Changing a nanobody against a Sel1 repeat protein from Jiella

The target is a Sel1 repeat family protein from Jiella, possibly a single domain of it.

Target sequence: MDIQGFLASVENGGAYVEADLLVDLGMRAALGRDGGVDLVSAHMYFNLADRKGAAGAAVYRQDVAQQMTRAEIVQALKAARHWLSLH

Starting nanobody, numbered sequentially like the target: QVQLVESGGGLVQPGRSLRLSCAASGYIMGIFAMAWYRQAPGKQRELVASIFGEIFFYYADSVKGRFTISRDNGKNTVYLQMNSLKPEDTAVYYCNVGGDRYWGQGTQVTVSS

Modelled complex:
């Protein structure tokens, strides 16, 4: 595969992101495994995982939302829409 | 508004145990991400342990196998069981909910001969 074919594969790989990977990213953010609890990112990742059919993701998204302000939830929803536009 | 009250800190000898408690009030049932941080003098606050829901946990490498985070079922209380305490564990320990939003005032843990 040449460099142009690889780049095209990477660009299409966004639709290839597994729902289980998104649940893991949400859990890493909710638990703060990368330096601190980040509920906005957790909500975004669980939302995306739910859209891809990951079992439990909707519940996890709702759980983190209970600790978030409306502004934070709006921020997370905007981040999810942006992520979907790139992938 | 959420208020967090830590308790259980103190002065102990190395090798001993302490159990910290954090009670949350003014919060609707369903706190699912709770964490303990600590800050030693002159150092940055660091995440020590966190819990999400009932079965998802994180521990910093420096405390794995010695510290256990837990919560009461159906209550807004989280615990940190600290076993085999070392002088390096000396710090103010803070309970946290809501990421950067809600912090307790802290409880001092001092491990010294």
């Amino acid at each position: 595969m040449d460099i142009q074919g690889f780049l095209a594969s990477v660009e299409n790989g966004g639709a290839y992101v597994e729902a289980d990977l998104l649940v893991d990213l949400g859990m890493r953010a909710a638990l703060g495994r990368d330096g601190g609890v980040d509920l906005v990112s957790a909500h975004m990742y669980f939302n995306l995982a739910d859209r891809k059919g990951a079992a439990g993701a909707a519940v996890y998204r709702q759980d983190v939302a209970q600790q978030m302000t409306r502004a934070e939830i709006v921020q997370a929803l905007k981040a999810a829409r942006h992520w979907l536009s790139l992938h | 508004q959420v208020q967090l009250v830590e308790s259980g800190g103190g002065l102990v000898q190395p090798g001993r145990s302490l159990r910290l408690s954090c009670a949350a009030s003014g919060y609707i049932m369903g706190i699912f991400a709770m964490a303990w941080y600590r800050q030693a003098p002159g150092k940055q606050r660091e995440l020590v342990a966190s819990i999400f829901g009932e079965i998802f946990f994180y521990y910093a490498d420096s405390v794995k196998g010695r510290f256990t985070i837990s919560r009461d079922n159906g209550k807004n209380t989280v615990y940190l069981q600290m076993n085999s305490l070392k002088p390096e564990d000396t710090a103010v320990y803070y309970c946290n909910v809501g990421g950067d939003r809600y912090w307790g005032q802290g409880t001092q843990v001092t491990v010294s001969s």

All structures and binding outcomes described here come from computation, and none has been measured.

The first mutant combines Y58M in CDR2 with G99S in CDR3, and is predicted to be deleterious relative to the starting design, its parent. Binder Tyr58 rests against target Arg33, while the flexible methionine also reaches target Leu31 and Gly32. At binder position 99, glycine only grazes target Val37 and Leu39, whereas serine hydrogen bonds to their backbone. These added contacts do not explain the decline, and the parent is kept.

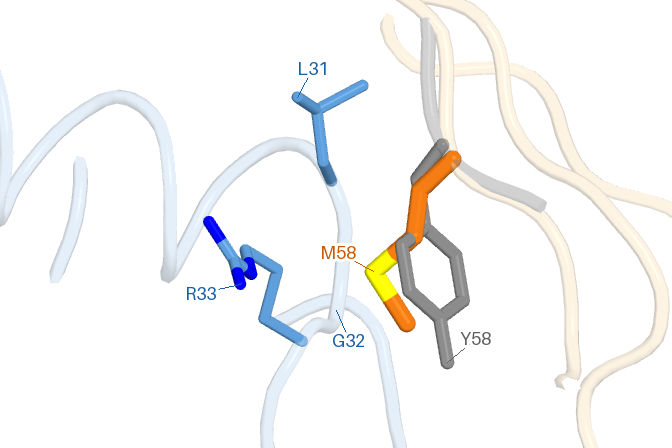
Y58M beside target Leu31, Gly32 and Arg33, with the old side chain in gray, the new one in orange and target residues in blue. Here and below, any dashes link polar atoms that lie close in one sampled model; the text goes by what most predictions agree on, which may be fewer bonds.

With I31F in CDR1 and G98S in CDR3, predicted affinity decreases. Binder residue 31 only brushes target Gln67, whether it is isoleucine or phenylalanine. Binder Gly98 lies lightly against target Leu39 and Gln67, and the serine presses on Gln67 and bonds to its backbone. Again, a new hydrogen bond is no guarantee of a better design.

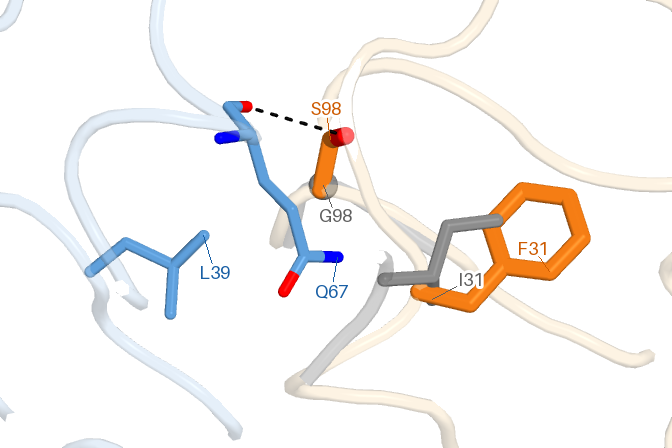
G98S and I31F with target Leu39 and Gln67.

Pairing F57D in CDR2 with R101F in CDR3 is computed to be highly unfavorable, and the mutant cannot be placed reliably on the target. Binder Phe57 makes only a glancing contact with target Leu31. Binder Arg101, however, bonds to the backbone of target Gln67, lies against Thr69 and forms a salt bridge with Glu72. Phenylalanine has neither the charge nor the side-chain hydrogen bond donors, a plausible cost, though Asp57 may contribute.

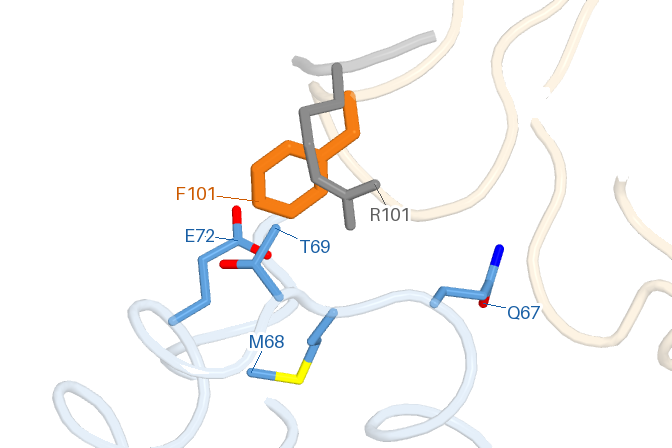
R101F laid onto the parent's pose, near target Gln67, Met68, Thr69 and Glu72.

The combination of Y27W, A33R and R101K is predicted to be strongly deleterious, with no dependable binding mode. In the parent's CDR1, Tyr27 bonds to the backbone of target Gln66, and the backbone of Ala33 bonds to target Gln67. Tryptophan lacks the tyrosine hydroxyl, and a long, charged arginine may not fit where alanine sits. Lys101 keeps the charge of arginine but not its hydrogen bonding geometry. Any of these could be responsible.

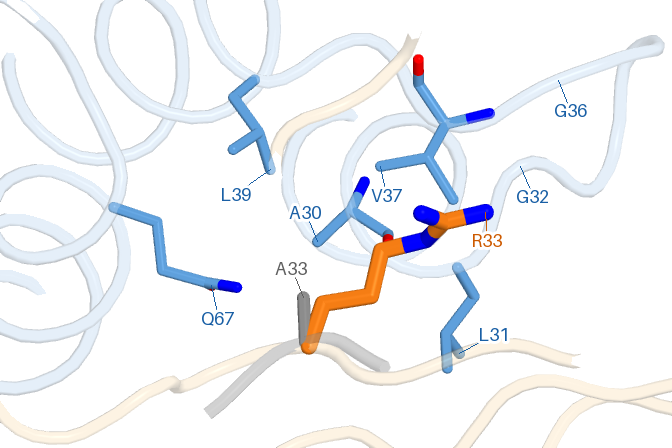
A33R laid onto the parent's pose, among target Ala30, Leu31, Val37, Leu39 and Gln67.

F32H in CDR1 together with G98L lowers predicted affinity sharply and leaves the complex uncertain. Binder Phe32 leans on target Asp63 and Gln66, and histidine offers them a smaller, more polar ring. Leucine adds bulk where binder Gly98 already skims target Leu39 and Gln67, so crowding is one possible cause.

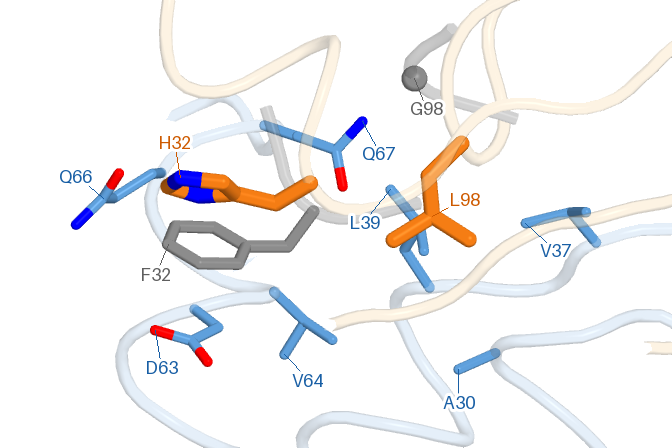
G98L and F32H laid onto the parent's pose, near target Leu39, Asp63, Gln66 and Gln67.

For F32V with S50L in CDR2, the computed result is very unfavorable, and no convincing complex emerges. Valine shortens the binder side chain that meets target Asp63 and Gln66. Binder Ser50 nestles against target Leu31 and bonds to its backbone. Leucine needs more room and has no hydroxyl, so it may leave that backbone without a partner.

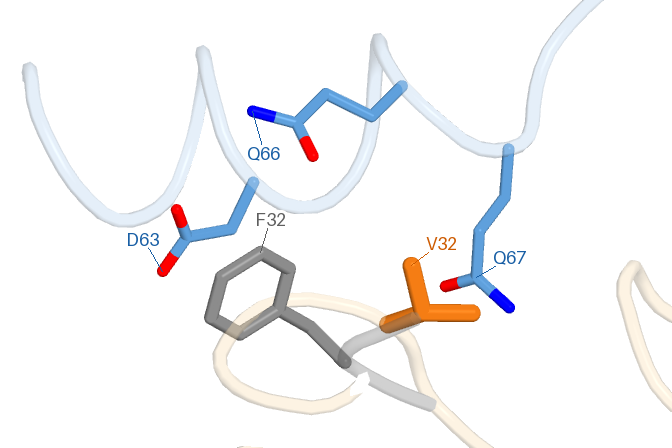
F32V laid onto the parent's pose, beside target Asp63, Gln66 and Gln67.

A mutant carrying I31G, F32M and F52L shows a large decrease in predicted affinity, and its placement is unreliable. Binder Ile31 has little contact to lose, and methionine replaces the ring next to target Asp63 and Gln66. Phe52, in CDR2, has much more at stake: it fills a largely hydrophobic pocket lined by target Met27, Ala30, Leu31, Phe46, Tyr60, Asp63 and Val64. Leucine probably underfills this pocket, although its effect is not isolated.

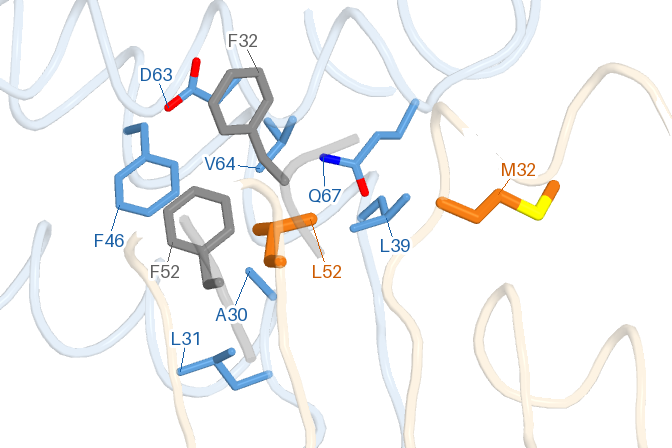
F52L and F32M with target Ala30, Leu31, Phe46, Asp63, Val64 and Gln67.

Together, S50D, G99L and R101I are computed to be strongly unfavorable, giving no trustworthy pose. Aspartate puts a charge where binder Ser50 meets target Leu31, and leucine adds bulk beside target Val37 and Leu39. Isoleucine cannot reproduce the salt bridge from binder Arg101 to target Glu72. The individual costs cannot be separated.

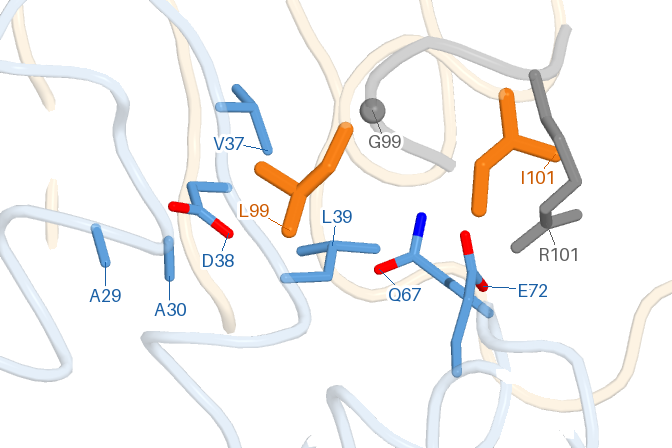
G99L and R101I laid onto the parent's pose, near target Val37, Leu39, Gln67 and Glu72.

F32G with Y58D is predicted to be severely deleterious, and the binder finds no well-defined position. Both changes remove aromatic rings, one from beside target Asp63 and Gln66 and the other from beside target Arg33. Aspartate might in principle pair with that arginine, but nothing here suggests that it does.

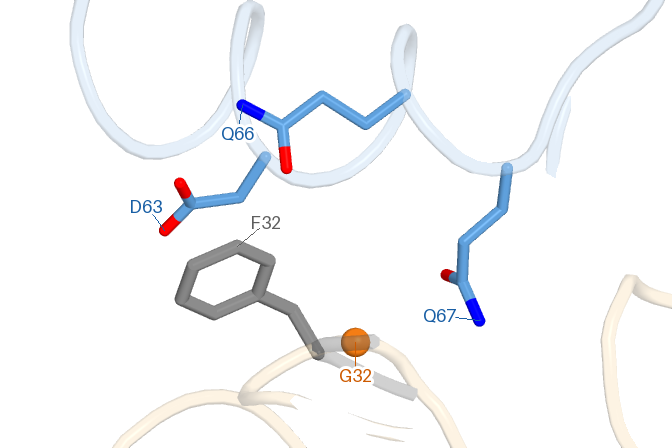
F32G next to target Asp63, Gln66 and Gln67.

When F32G is combined with I55H in CDR2 and D100K in CDR3, predicted affinity increases. Binder Gly32 retains only faint contact with target Asp63 and Gln67, but the neighboring Ile31 now settles against Asp63, perhaps because removing the ring lets the loop shift. Binder residue 55 has no lasting target contact before or after. Lys100 grazes target Val37, where Asp100 had no steady partner.

No single change can take the credit. Still, Phe32 is evidently dispensable in this setting, which points toward Y58D as a liability in the previous mutant. F32G, I55H and D100K are carried forward in the new parent.

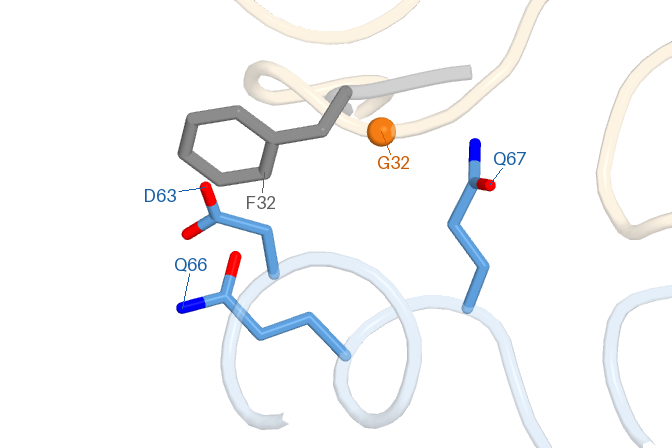
F32G with target Asp63, Gln66 and Gln67.

On this parent, F56V in CDR2 plus G99D is computed to be very unfavorable, with no reliable docking. Binder Phe56 covers target Met27, Leu31 and Tyr60, which also surround binder Phe52, and valine is probably too short to span this hydrophobic surface. Aspartate brings a charge to the spot where binder Gly99 skims target Val37 and Leu39, but its share of the loss is unknown.

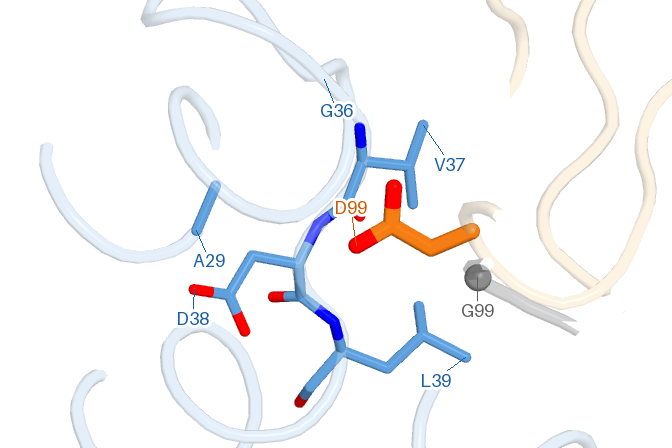
G99D laid onto the parent's pose, near target Val37, Asp38 and Leu39.

E54K in CDR2 with G99D also brings a steep fall in predicted affinity and an unresolved complex. Binder Glu54 has no persistent target contact, so no direct interaction is obviously lost there. The charge reversal could act indirectly, or Asp99 could sit poorly near target Val37 and Leu39 in this context. The contacts do not settle the question.

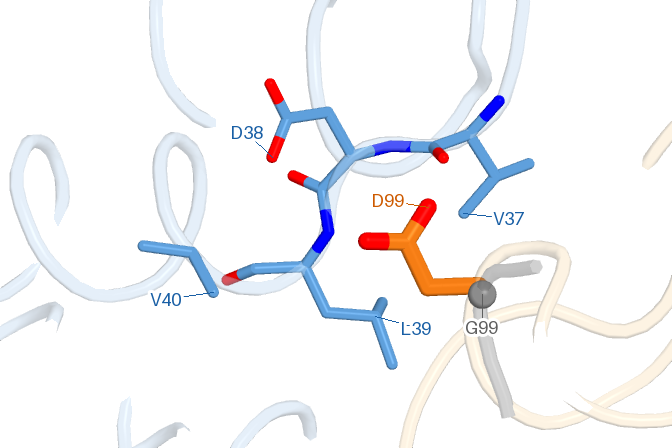
G99D laid onto the parent's pose, beside target Val37, Asp38, Leu39 and Val40.

The pair G30S and F52L is predicted to be strongly deleterious, and no credible pose is found. Binder Gly30, in CDR1, does not steadily touch the target, although replacing a glycine can restrict a loop. The more direct suspect is the loss of the binder's Phe52 ring from the pocket around target Leu31, Phe46 and Val64.

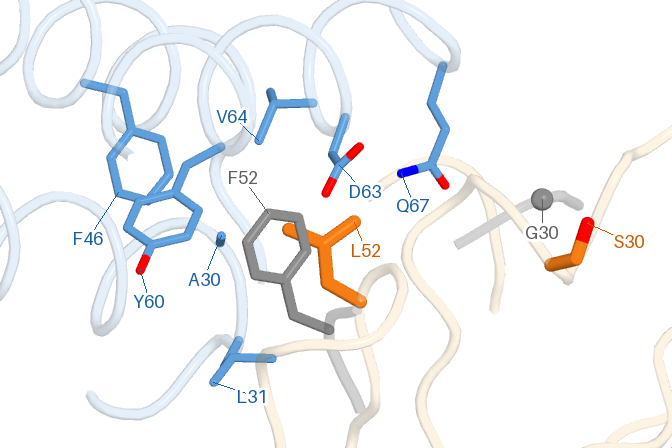
F52L and G30S with target Ala30, Leu31, Phe46, Tyr60 and Val64.

With I31K, A33V and F56V, predicted affinity decreases. The binder adopts a different pose, in which Lys31 loses the contact that isoleucine made with target Asp63, despite their opposite charges, and Val56 no longer holds target Met27, Leu31 or Tyr60. Binder residue 33 gives up its backbone bond to target Gln67 and instead meets target Val23 and Met27. With the whole interface rearranged, this says little about how Val33 would suit the original site.

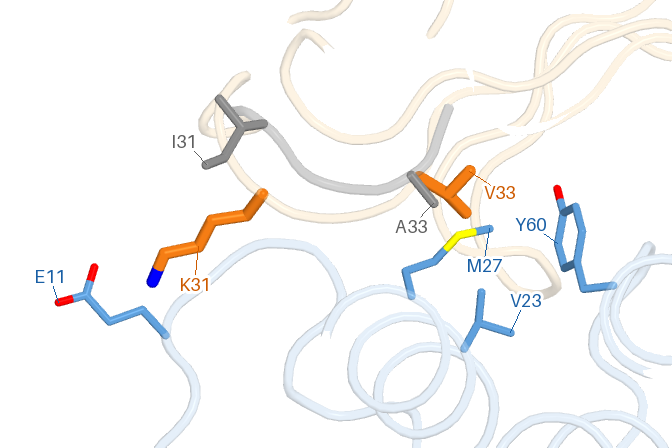
A33V and I31K with the parent laid onto the new pose, near target Glu11, Val23, Met27 and Tyr60.

Combining F52L, F56V and G99D is computed to be highly unfavorable and yields no dependable complex. Both binder rings that share target Met27, Leu31 and Tyr60 are replaced by smaller side chains, which probably hollows out the hydrophobic center of the interface. Any effect of Asp99 is hidden within that result.

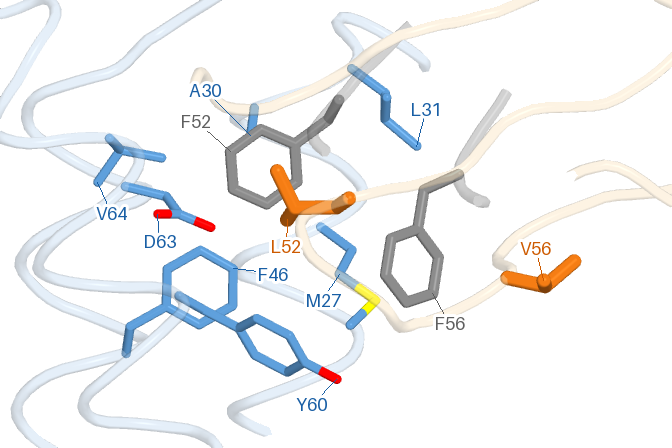
F52L and F56V among target Met27, Leu31, Phe46, Tyr60 and Val64.

A33V with G99D is predicted to be beneficial. Binder Val33 keeps the backbone bond to target Gln67 and adds contacts with target Ala30, Val37 and Leu39, a nonpolar patch well suited to a small branched side chain. Binder Tyr27 also gains a hydrogen bond to Gln67. Asp99 trades glycine's light contact with Val37 and Leu39 for a position near target Glu72, where the like charges should repel.

The valine is therefore the likelier source of the gain, though neither change is tested alone. Asp99, present in several poor mutants, is at least tolerated here. Both changes pass into the new parent.

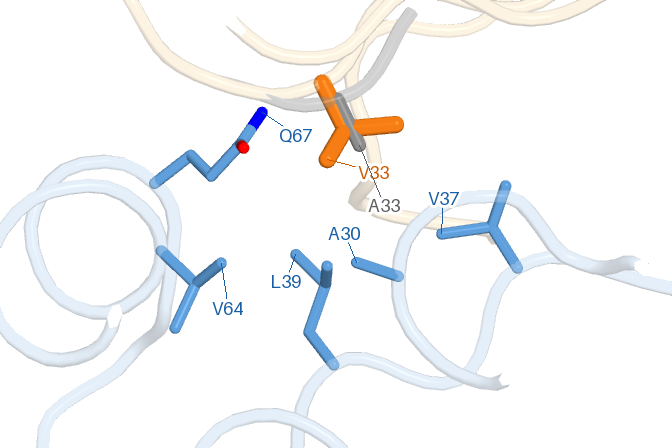
A33V with target Ala30, Val37, Leu39, Val64 and Gln67.

Applied to this parent, G30S and F52L are computed to be unfavorable. This time there is a pose to inspect. Binder Ser30, like glycine, makes no steady contact. Leu52 still reaches target Met27 and Leu31 but loses Ala30, Phe46, Tyr60, Asp63 and Val64, and binder Phe56 slips off Leu31 as well. This supports the idea that the Phe52 ring both fills the pocket and helps position its neighbor.

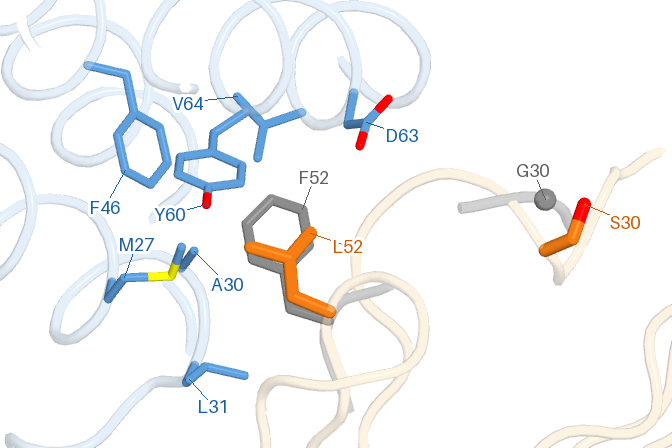
F52L and G30S with target Met27, Leu31, Phe46, Tyr60 and Val64.

G32L with S50D causes a large drop in predicted affinity, with no well-supported pose. Leucine restores bulk near target Asp63 and Gln67, and might disturb the arrangement of CDR1 seen with glycine. Aspartate, normally unable to donate a hydrogen bond, is a doubtful substitute for binder Ser50 against the backbone and nonpolar side chain of target Leu31.

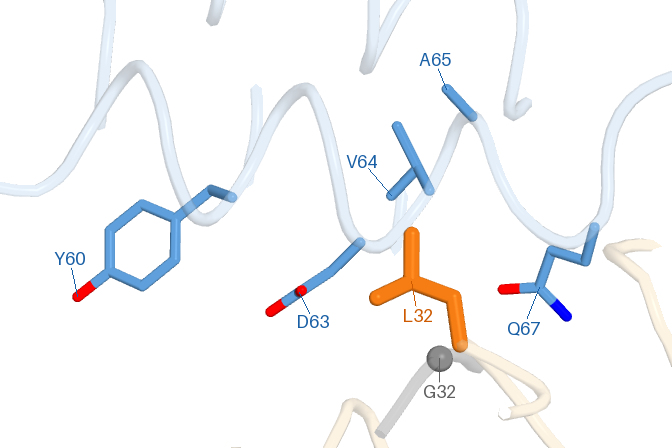
G32L laid onto the parent's pose, near target Tyr60, Asp63, Val64 and Gln67.

The CDR2 changes F52L, E54K and F56V are together predicted to be severely deleterious, and the complex is again undefined. Binder Glu54 has no steady contact to lose, so the simplest reading is that leucine and valine cannot replace the rings against target Met27, Leu31 and Tyr60. The parent stands.

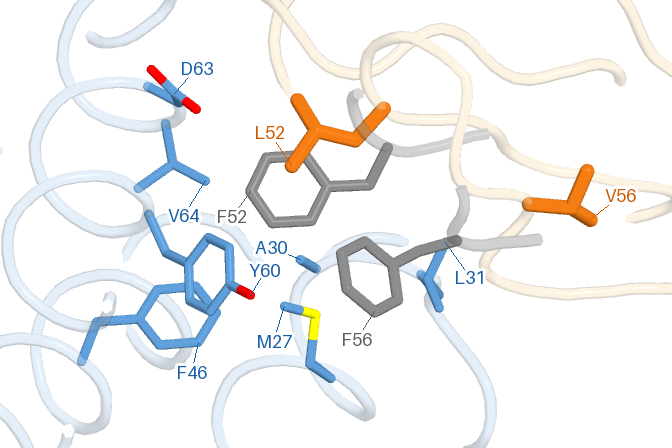
F52L and F56V laid onto the parent's pose, among target Met27, Leu31, Phe46 and Tyr60.

The best design overall carries F32G, A33V, I55H, G99D and D100K. It is predicted to bind far better than the starting nanobody, with moderate confidence in the modeled interface.

Final sequence: QVQLVESGGGLVQPGRSLRLSCAASGYIMGIGVMAWYRQAPGKQRELVASIFGEHFFYYADSVKGRFTISRDNGKNTVYLQMNSLKPEDTAVYYCNVGDKRYWGQGTQVTVSS

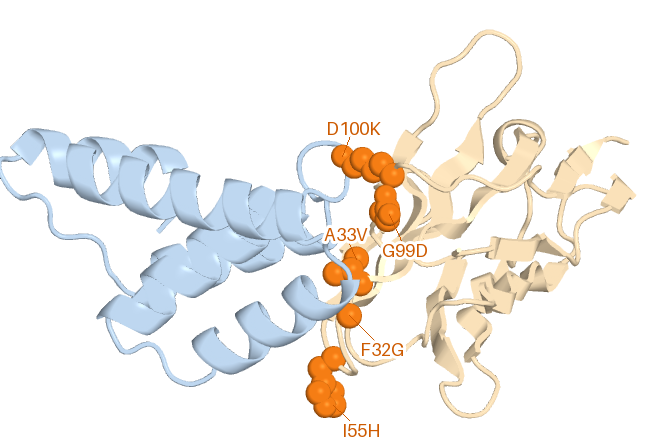
The final complex, with the target in pale blue, the binder in pale orange and side chains that differ from the start as orange spheres.

Against this target, the predictions favor an aromatic center. Binder Phe52 fills the pocket between target Met27, Leu31, Phe46, Tyr60 and Val64, and Phe56 covers the adjoining surface. Every mutant that shrinks either ring fares worse, though always alongside other changes. Nearby, the predictions favor a small hydrogen bond donor at binder position 50 for the backbone of target Leu31, and valine at position 33 for the patch of target Ala30, Val37 and Leu39.

Around this center, binder Tyr27 and the backbone of Val33 bond to target Gln67, while Ile31 meets target Asp63 with a glycine beside it at position 32. Framework Tyr37 and CDR3 Lys100 of the binder bond to the backbone of target Val37. Binder Leu47 and Tyr58 rest on target Gly32 and Arg33, respectively. Binder Arg101 is worth keeping, as all mutants replacing it fare poorly, although in the final model it rests on target Thr69 without its original salt bridge.

The predictions argue against smaller aliphatic residues at binder positions 52 and 56 and, more tentatively, against bulk or charge at 50, arginine at 33, leucine at 98 or 99, and loss of the ring at 58. Asp99 near target Glu72 is best regarded as tolerated in one context. What the predictions favor most consistently is keeping the target's hydrophobic surface well covered, since extra hydrogen bonds at the rim do not by themselves ensure a gain.